Designing a minibinder against lumazine synthase

The chemical problem here is to cover a surface of mixed character. On 6,7-dimethyl-8-ribityllumazine synthase from the Terrabacteria group, the site combines a strand edge with helices where hydrophobic side chains lie among charged ones. A partner has to bury the former without stranding the latter.

The target sequence: MSGDGSPEIEVDGSGLRVAVVAARWHAETMDGLLAGARRALEASGVTEVTEVRVPGAFELPVAAARLARAGHDAVVALGVVIRGGTPHFDYVCDAATQGLTQVAVTTGVPIGFGVLTVDNEAQALHRAGLRGSREDKGAEAVLAALETVVALRGVAPLPQG

The starting binder, 92 residues long: MAPRYGDMKIRDFTREEIREMLRGHNYAAFRVYARRHGGDLEGLTLERLLEDPNFELFRERLEELSRLLGEEEVRRLFDEYLRRFIEERRRR

In silico complex, binder last:
Amino acid sequence: MSGDGSPEIEVDGSGLRVAVVAARWHAETMDGLLAGARRALEASGVTEVTEVRVPGAFELPVAAARLARAGHDAVVALGVVIRGGTPHFDYVCDAATQGLTQVAVTTGVPIGFGVLTVDNEAQALHRAGLRGSREDKGAEAVLAALETVVALRGVAPLPQG
Amino acid sequence: MAPRYGDMKIRDFTREEIREMLRGHNYAAFRVYARRHGGDLEGLTLERLLEDPNFELFRERLEELSRLLGEEEVRRLFDEYLRRFIEERRRR
Repeated sequence: MSGDGSPEIEVDGSGLRVAVVAARWHAETMDGLLAGARRALEASGVTEVTEVRVPGAFELPVAAARLARAGHDAVVALGVVIRGGTPHFDYVCDAATQGLTQVAVTTGVPIGFGVLTVDNEAQALHRAGLRGSREDKGAEAVLAALETVVALRGVAPLPQG
Repeated sequence: MAPRYGDMKIRDFTREEIREMLRGHNYAAFRVYARRHGGDLEGLTLERLLEDPNFELFRERLEELSRLLGEEEVRRLFDEYLRRFIEERRRR
């Protein structure tokens, strides 16, 4: 059992090239998501990391698409969307979710989905792997992406030069 | 050496990437609008969305994209994306 009571998932990411694209809004939560992602990448042995910041969640899909097409083995997308009293939340969440899904399907490159969709900032902070947090969604997004890369090795064709 | 992107601003995206961003924004707006109007998109126009206070964030982002693509192209693409969106829903 790991030291913080959660099962550890070990993924061998050695030799993989991973990109992390992170929105800028909600700086404290984003710092937590990025820290969690970096911890998971380090623990998985990934040494080839490209980090890119974009203005907001709307820019995540097109940036992820560029990174996927640049030859990264996986792209981890990090963002925070906090519900307001209008339908802006649904609009932003839809744009980000549908866009990132489209990138994964059209490129075949695993996309780690670390976009928090929450009702308030406190909920976001509790999911960002910060002190006292209940969850570490940045780390989870990395691990899910890397596990997908590994799983697909058995079904993916060999790379062509 | 692999490039480090640091911070991308909206101007750092290609014209094709901006069009794809616009498509995503329009499709999201169409889904939200349809949900609020019982699935009906028949009366939807760009002007209706731009005047609707529930779509203020959509309006703000569309203005930014219009400065990059031009208002005429954004209006033409709105109509094209709406037509495609409706067509895609019928096939499902």

All structures are models, and computation, not experiment, decides whether a change strengthens binding, weakens it or leaves it alone. Each variant is built on and compared with the reference, the best design so far. Changes are always in the binder, and the residues they contact are the target's.

1. We begin with E20V+V32S+E56D. Binder E20 rests on target V62, V32 lies against D90 and Y91, and E56 grazes H88. The combination is predicted to be deleterious. V20 and D56 keep their contacts, but S32 has no steady partner. Losing nonpolar cover over Y91 may be the cost, though V32S is not tested alone.

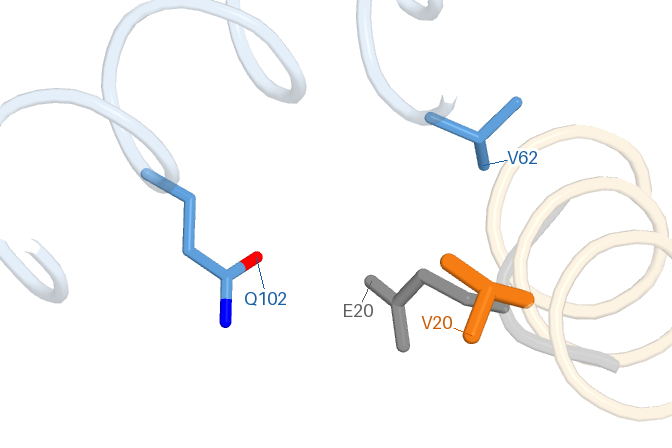
E20V near target V62 and Q102, with the old side chain gray, the new one orange and target residues blue. Each close-up shows one of several predicted models, with close polar atoms joined by dashes; the text counts only contacts that most of the models share.

2. In P3E+D12P+E17R, binder P3 brushes target T50, the D12 backbone hydrogen-bonds to R66, and E17 touches V62 while forming a salt bridge with R66. This set is predicted to be strongly harmful, and the binder can no longer be placed reliably. Plausibly, R17 repels target R66, while proline constrains the loop that binds it.

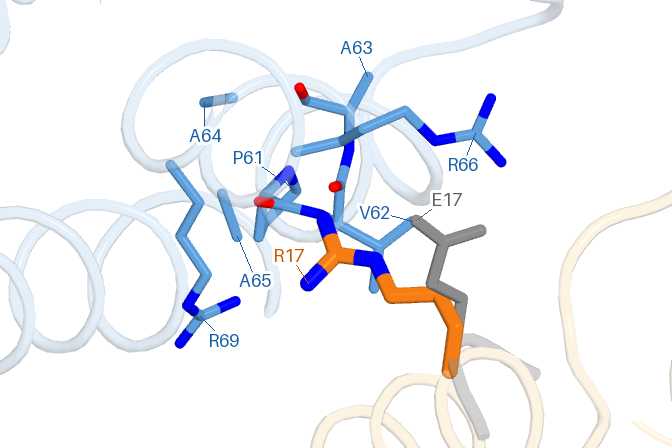
E17R laid onto the earlier design's pose, near target V62, R66 and R69.

3. H25A changes a first-helix histidine that contacts target F58 and Y91 and hydrogen-bonds to the latter. It is predicted to be neutral, so the reference stays. A25 makes a backbone hydrogen bond to Y91, and the imidazole appears dispensable.

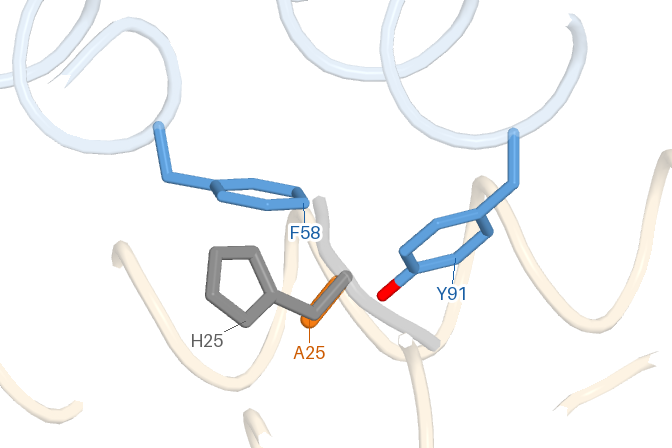
H25A beside target F58 and Y91.

4. Next comes I10K+F13W+R23H. Binder I10 leans on target E59, F13 covers E59, V62 and A63, and R23 hydrogen-bonds to Q102. These changes are predicted to destabilize the complex greatly. W13 retains the same partners, whereas K10 and H23 hold none, and binder E20 leaves V62 for a salt bridge with R69. Lost contacts or the bulkier ring could be responsible.

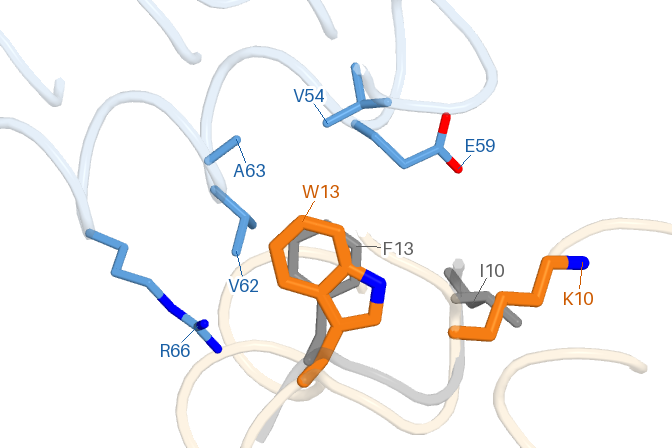
F13W and I10K with target V54, E59, V62, A63 and R66.

5. M8L lies in the binder's strand, where methionine touches target V52 and pairs its backbone with R53. The swap is predicted to be harmless but no improvement. Leucine preserves both interactions and also reaches V54, suggesting that either hydrophobic side chain suits this spot.

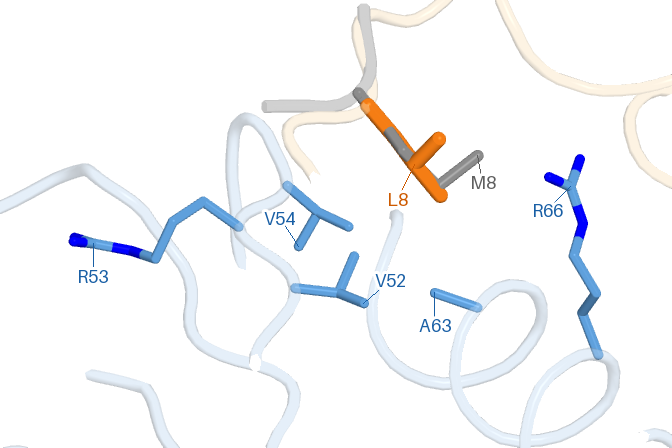
M8L among target V52, R53, V54, A63 and R66.

6. Now consider D12I+R31K+R61E. Binder D12 offers its backbone to target R66, R31 lies along Q98 and salt-bridges D94, and R61 contacts F58. The predicted effect is severely deleterious, with no dependable bound arrangement. That leaves no contacts to interpret, although E61 would bring negative charge near target E59.

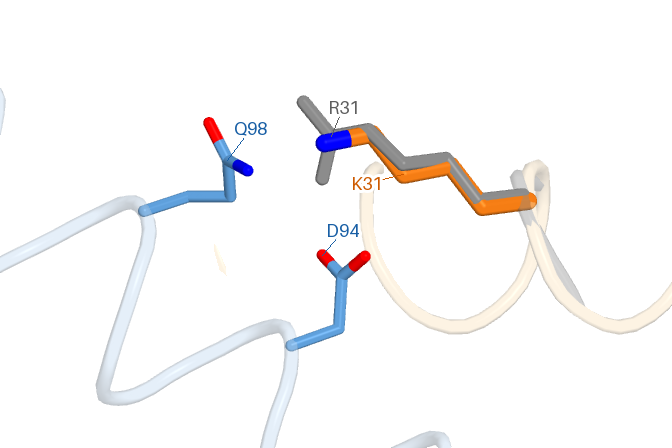
R31K laid onto the earlier design's pose, with target D94 and Q98.

7. With P3A+R15P+F58L, we alter binder P3, which skims target T50, R15, which has no steady partner, and the binder's own F58, which meets target Y91. The result is predicted to be neutral. A3 brushes V49, P15 stays out of contact, and L58 still meets Y91, so an aromatic ring seems unnecessary there.

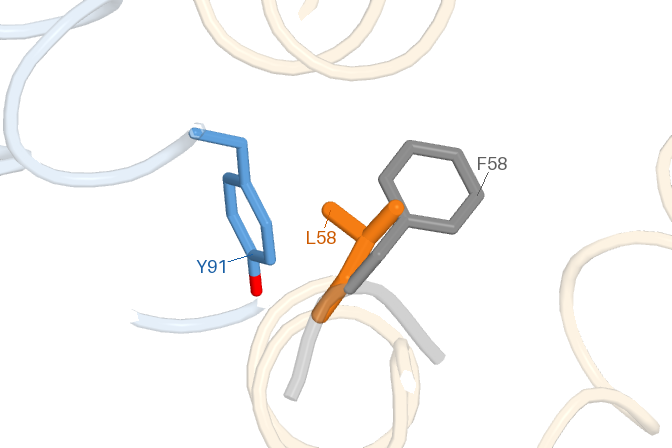
Binder change F58L next to target Y91.

8. M8L+I18L+E51R revisits the methionine on target V52 and R53, along with two helical binder residues that make no lasting target contact. Together they are predicted to be beneficial, and this variant becomes the reference. L8 again adds V54, and its backbone hydrogen-bonds to R24, while L18 and R51 remain off the interface. Since M8L alone is neutral, the contacts do not explain the gain.

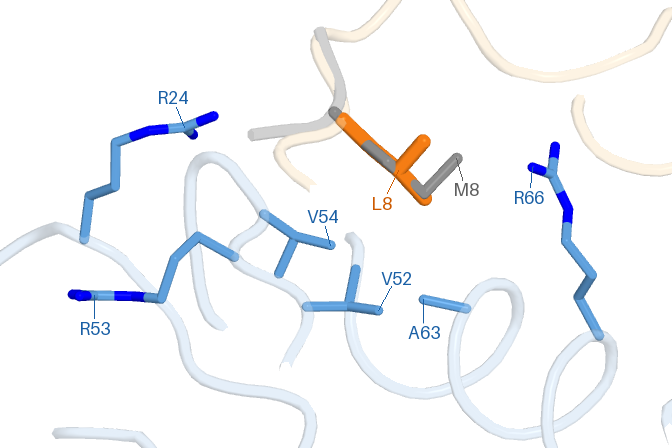
M8L with target R24, V52, R53 and V54.

9. G24I places a side chain in the binder's first helix, where glycine has no steady contact. It is predicted to stabilize the complex, and we carry it forward. I24 settles against target A95 and G99, and binder E20 gains a hydrogen bond to Q102. Those small target residues probably leave a hollow that isoleucine fills, and replacing glycine may also steady the helix.

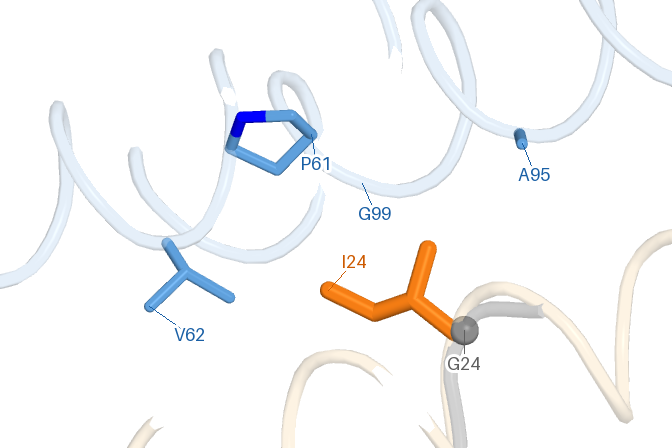
G24I facing target P61, V62, A95 and G99.

10. In R4P+E17F+F55H, binder R4 pairs its backbone with target V49 and E51, touches T50 and sits near the like-charged target R17. Binder E17 engages V62 and R66, and F55 grazes H88. The trio is predicted to be very harmful, and the model finds no convincing placement. Proline lacks the amide hydrogen used in strand pairing, and phenylalanine cannot form a salt bridge, so either could be at fault.

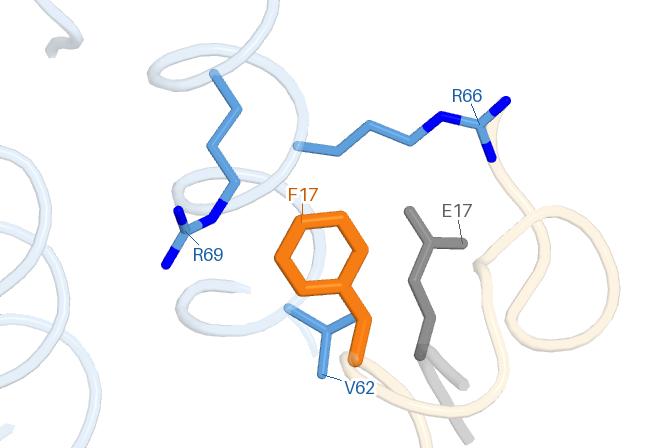
E17F near target V62, R66 and R69.

11. K9R concerns a loop lysine lying close to another positive charge, target R24. The prediction is that it neither stabilizes nor destabilizes the complex, and K9 stays. R9 only brushes P55, apparently too little to matter.

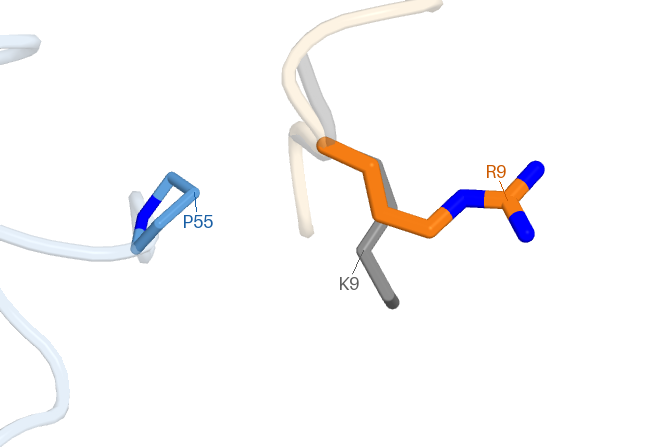
K9R beside target P55.

12. We turn to R4E+H25A+R61H. Binder R4 pairs with the target strand near target R17, H25 contacts and hydrogen-bonds to F58 and Y91, and R61 touches F58 and here salt-bridges E59. This variant is predicted to be helpful and replaces the reference. E4 keeps the strand pairing without the like-charge encounter. A25 still touches both rings, while H61 contacts both and hydrogen-bonds to Y91. As H25A alone is neutral, charge relief or the relocated histidine may supply the gain, but neither is isolated.

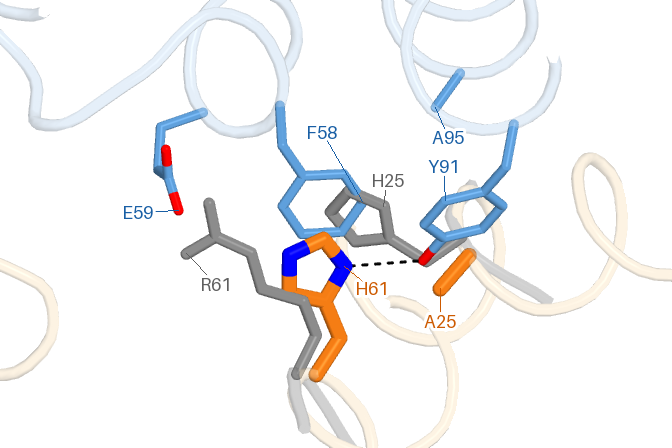
H25A and R61H around target F58, E59, Y91 and A95.

13. R31Y+R35Y+L57N involves binder R31, on target D94 and Q98, R35, just reaching D90, and L57, against H88 and Y91. It is predicted to destabilize the complex. Y31 keeps only Q98, and Y35 has no steady partner. N57 retains its neighbours, adds V92 and hydrogen-bonds to H88, which makes the lost D94 salt bridge the likelier cause.

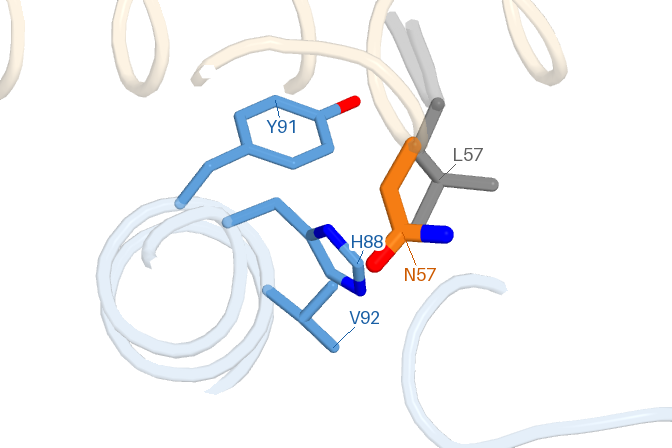
L57N with target H88, Y91 and V92.

14. For M1G+E17Q+E20L, binder M1 skims target T47, E17 and E20 both lie on V62, and E17 salt-bridges R66. A large deleterious effect is predicted. G1 loses contact, L20 stays on V62, and Q17 touches V62 and R66 without the ionic pair. Every replacement of E17 has fared badly, which suggests its charge matters, though other changes always accompany it.

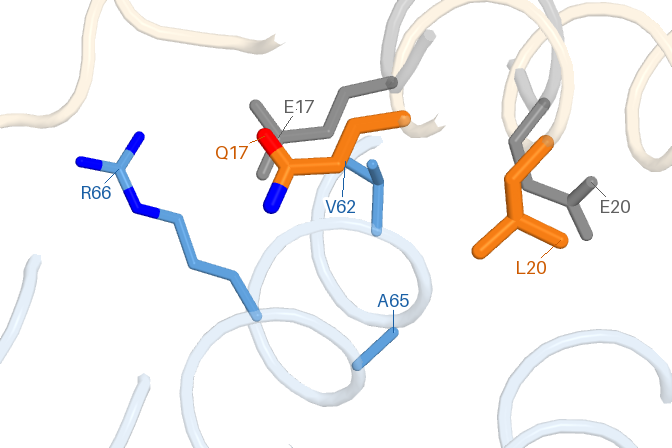
E17Q and E20L near target V62, A65 and R66.

15. In D12Q+M21Y+L57T, the binder's D12 backbone binds target R66, M21 covers F58 and V62, and L57 meets H88 and Y91. The changes are predicted to be neutral overall, leaving the reference in place. Q12 keeps the backbone bond, Y21 adds a hydrogen bond to E59, and T57 adds one to H88. Contacts lost elsewhere, including binder F13 with target A63, may offset these additions.

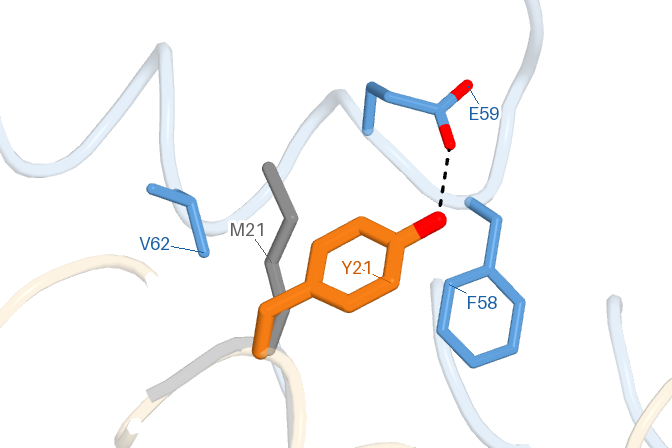
M21Y against target F58, E59 and V62.

The best design is variant 12, which carries R4E+M8L+I18L+G24I+H25A+E51R+R61H. It is predicted to bind far better than the starting design, with a confidently modelled interface.

Its sequence: MAPEYGDLKIRDFTREELREMLRIANYAAFRVYARRHGGDLEGLTLERLLRDPNFELFREHLEELSRLLGEEEVRRLFDEYLRRFIEERRRR

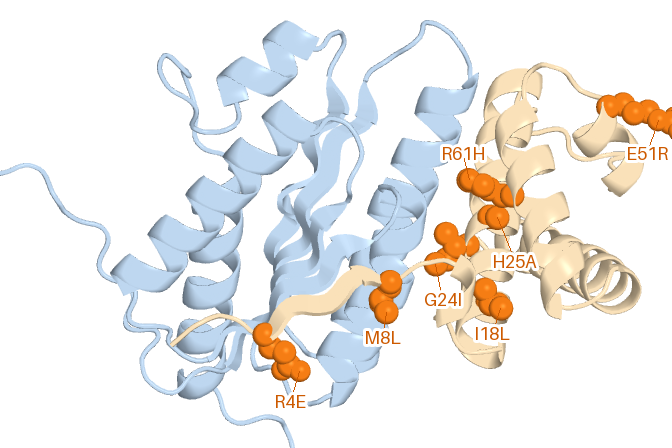
The final complex, with the target pale blue, the binder pale orange and side chains that differ from the start as orange spheres.

So what does this target want? The predictions favor a binder strand, at positions 4 to 8, paired with target V49, E51 and R53, with leucine or methionine at 8 over V52. They favor hydrophobic cover from binder F13 and M21 around target V62 and, most clearly, isoleucine at 24 against A95. Around target F58 and Y91, the favored arrangement has alanine at binder 25, valine at 32 and histidine at 61, with some freedom at 57 and 58. Two salt bridges look worth keeping: binder E17 to target R66, and binder R31 to target D94.

The predictions argue against removing those charges, putting proline at binder 4 or 12, or making position 32 small and polar, although these warnings all come from combined changes. Extra hydrogen bonds do not by themselves guarantee better predicted binding.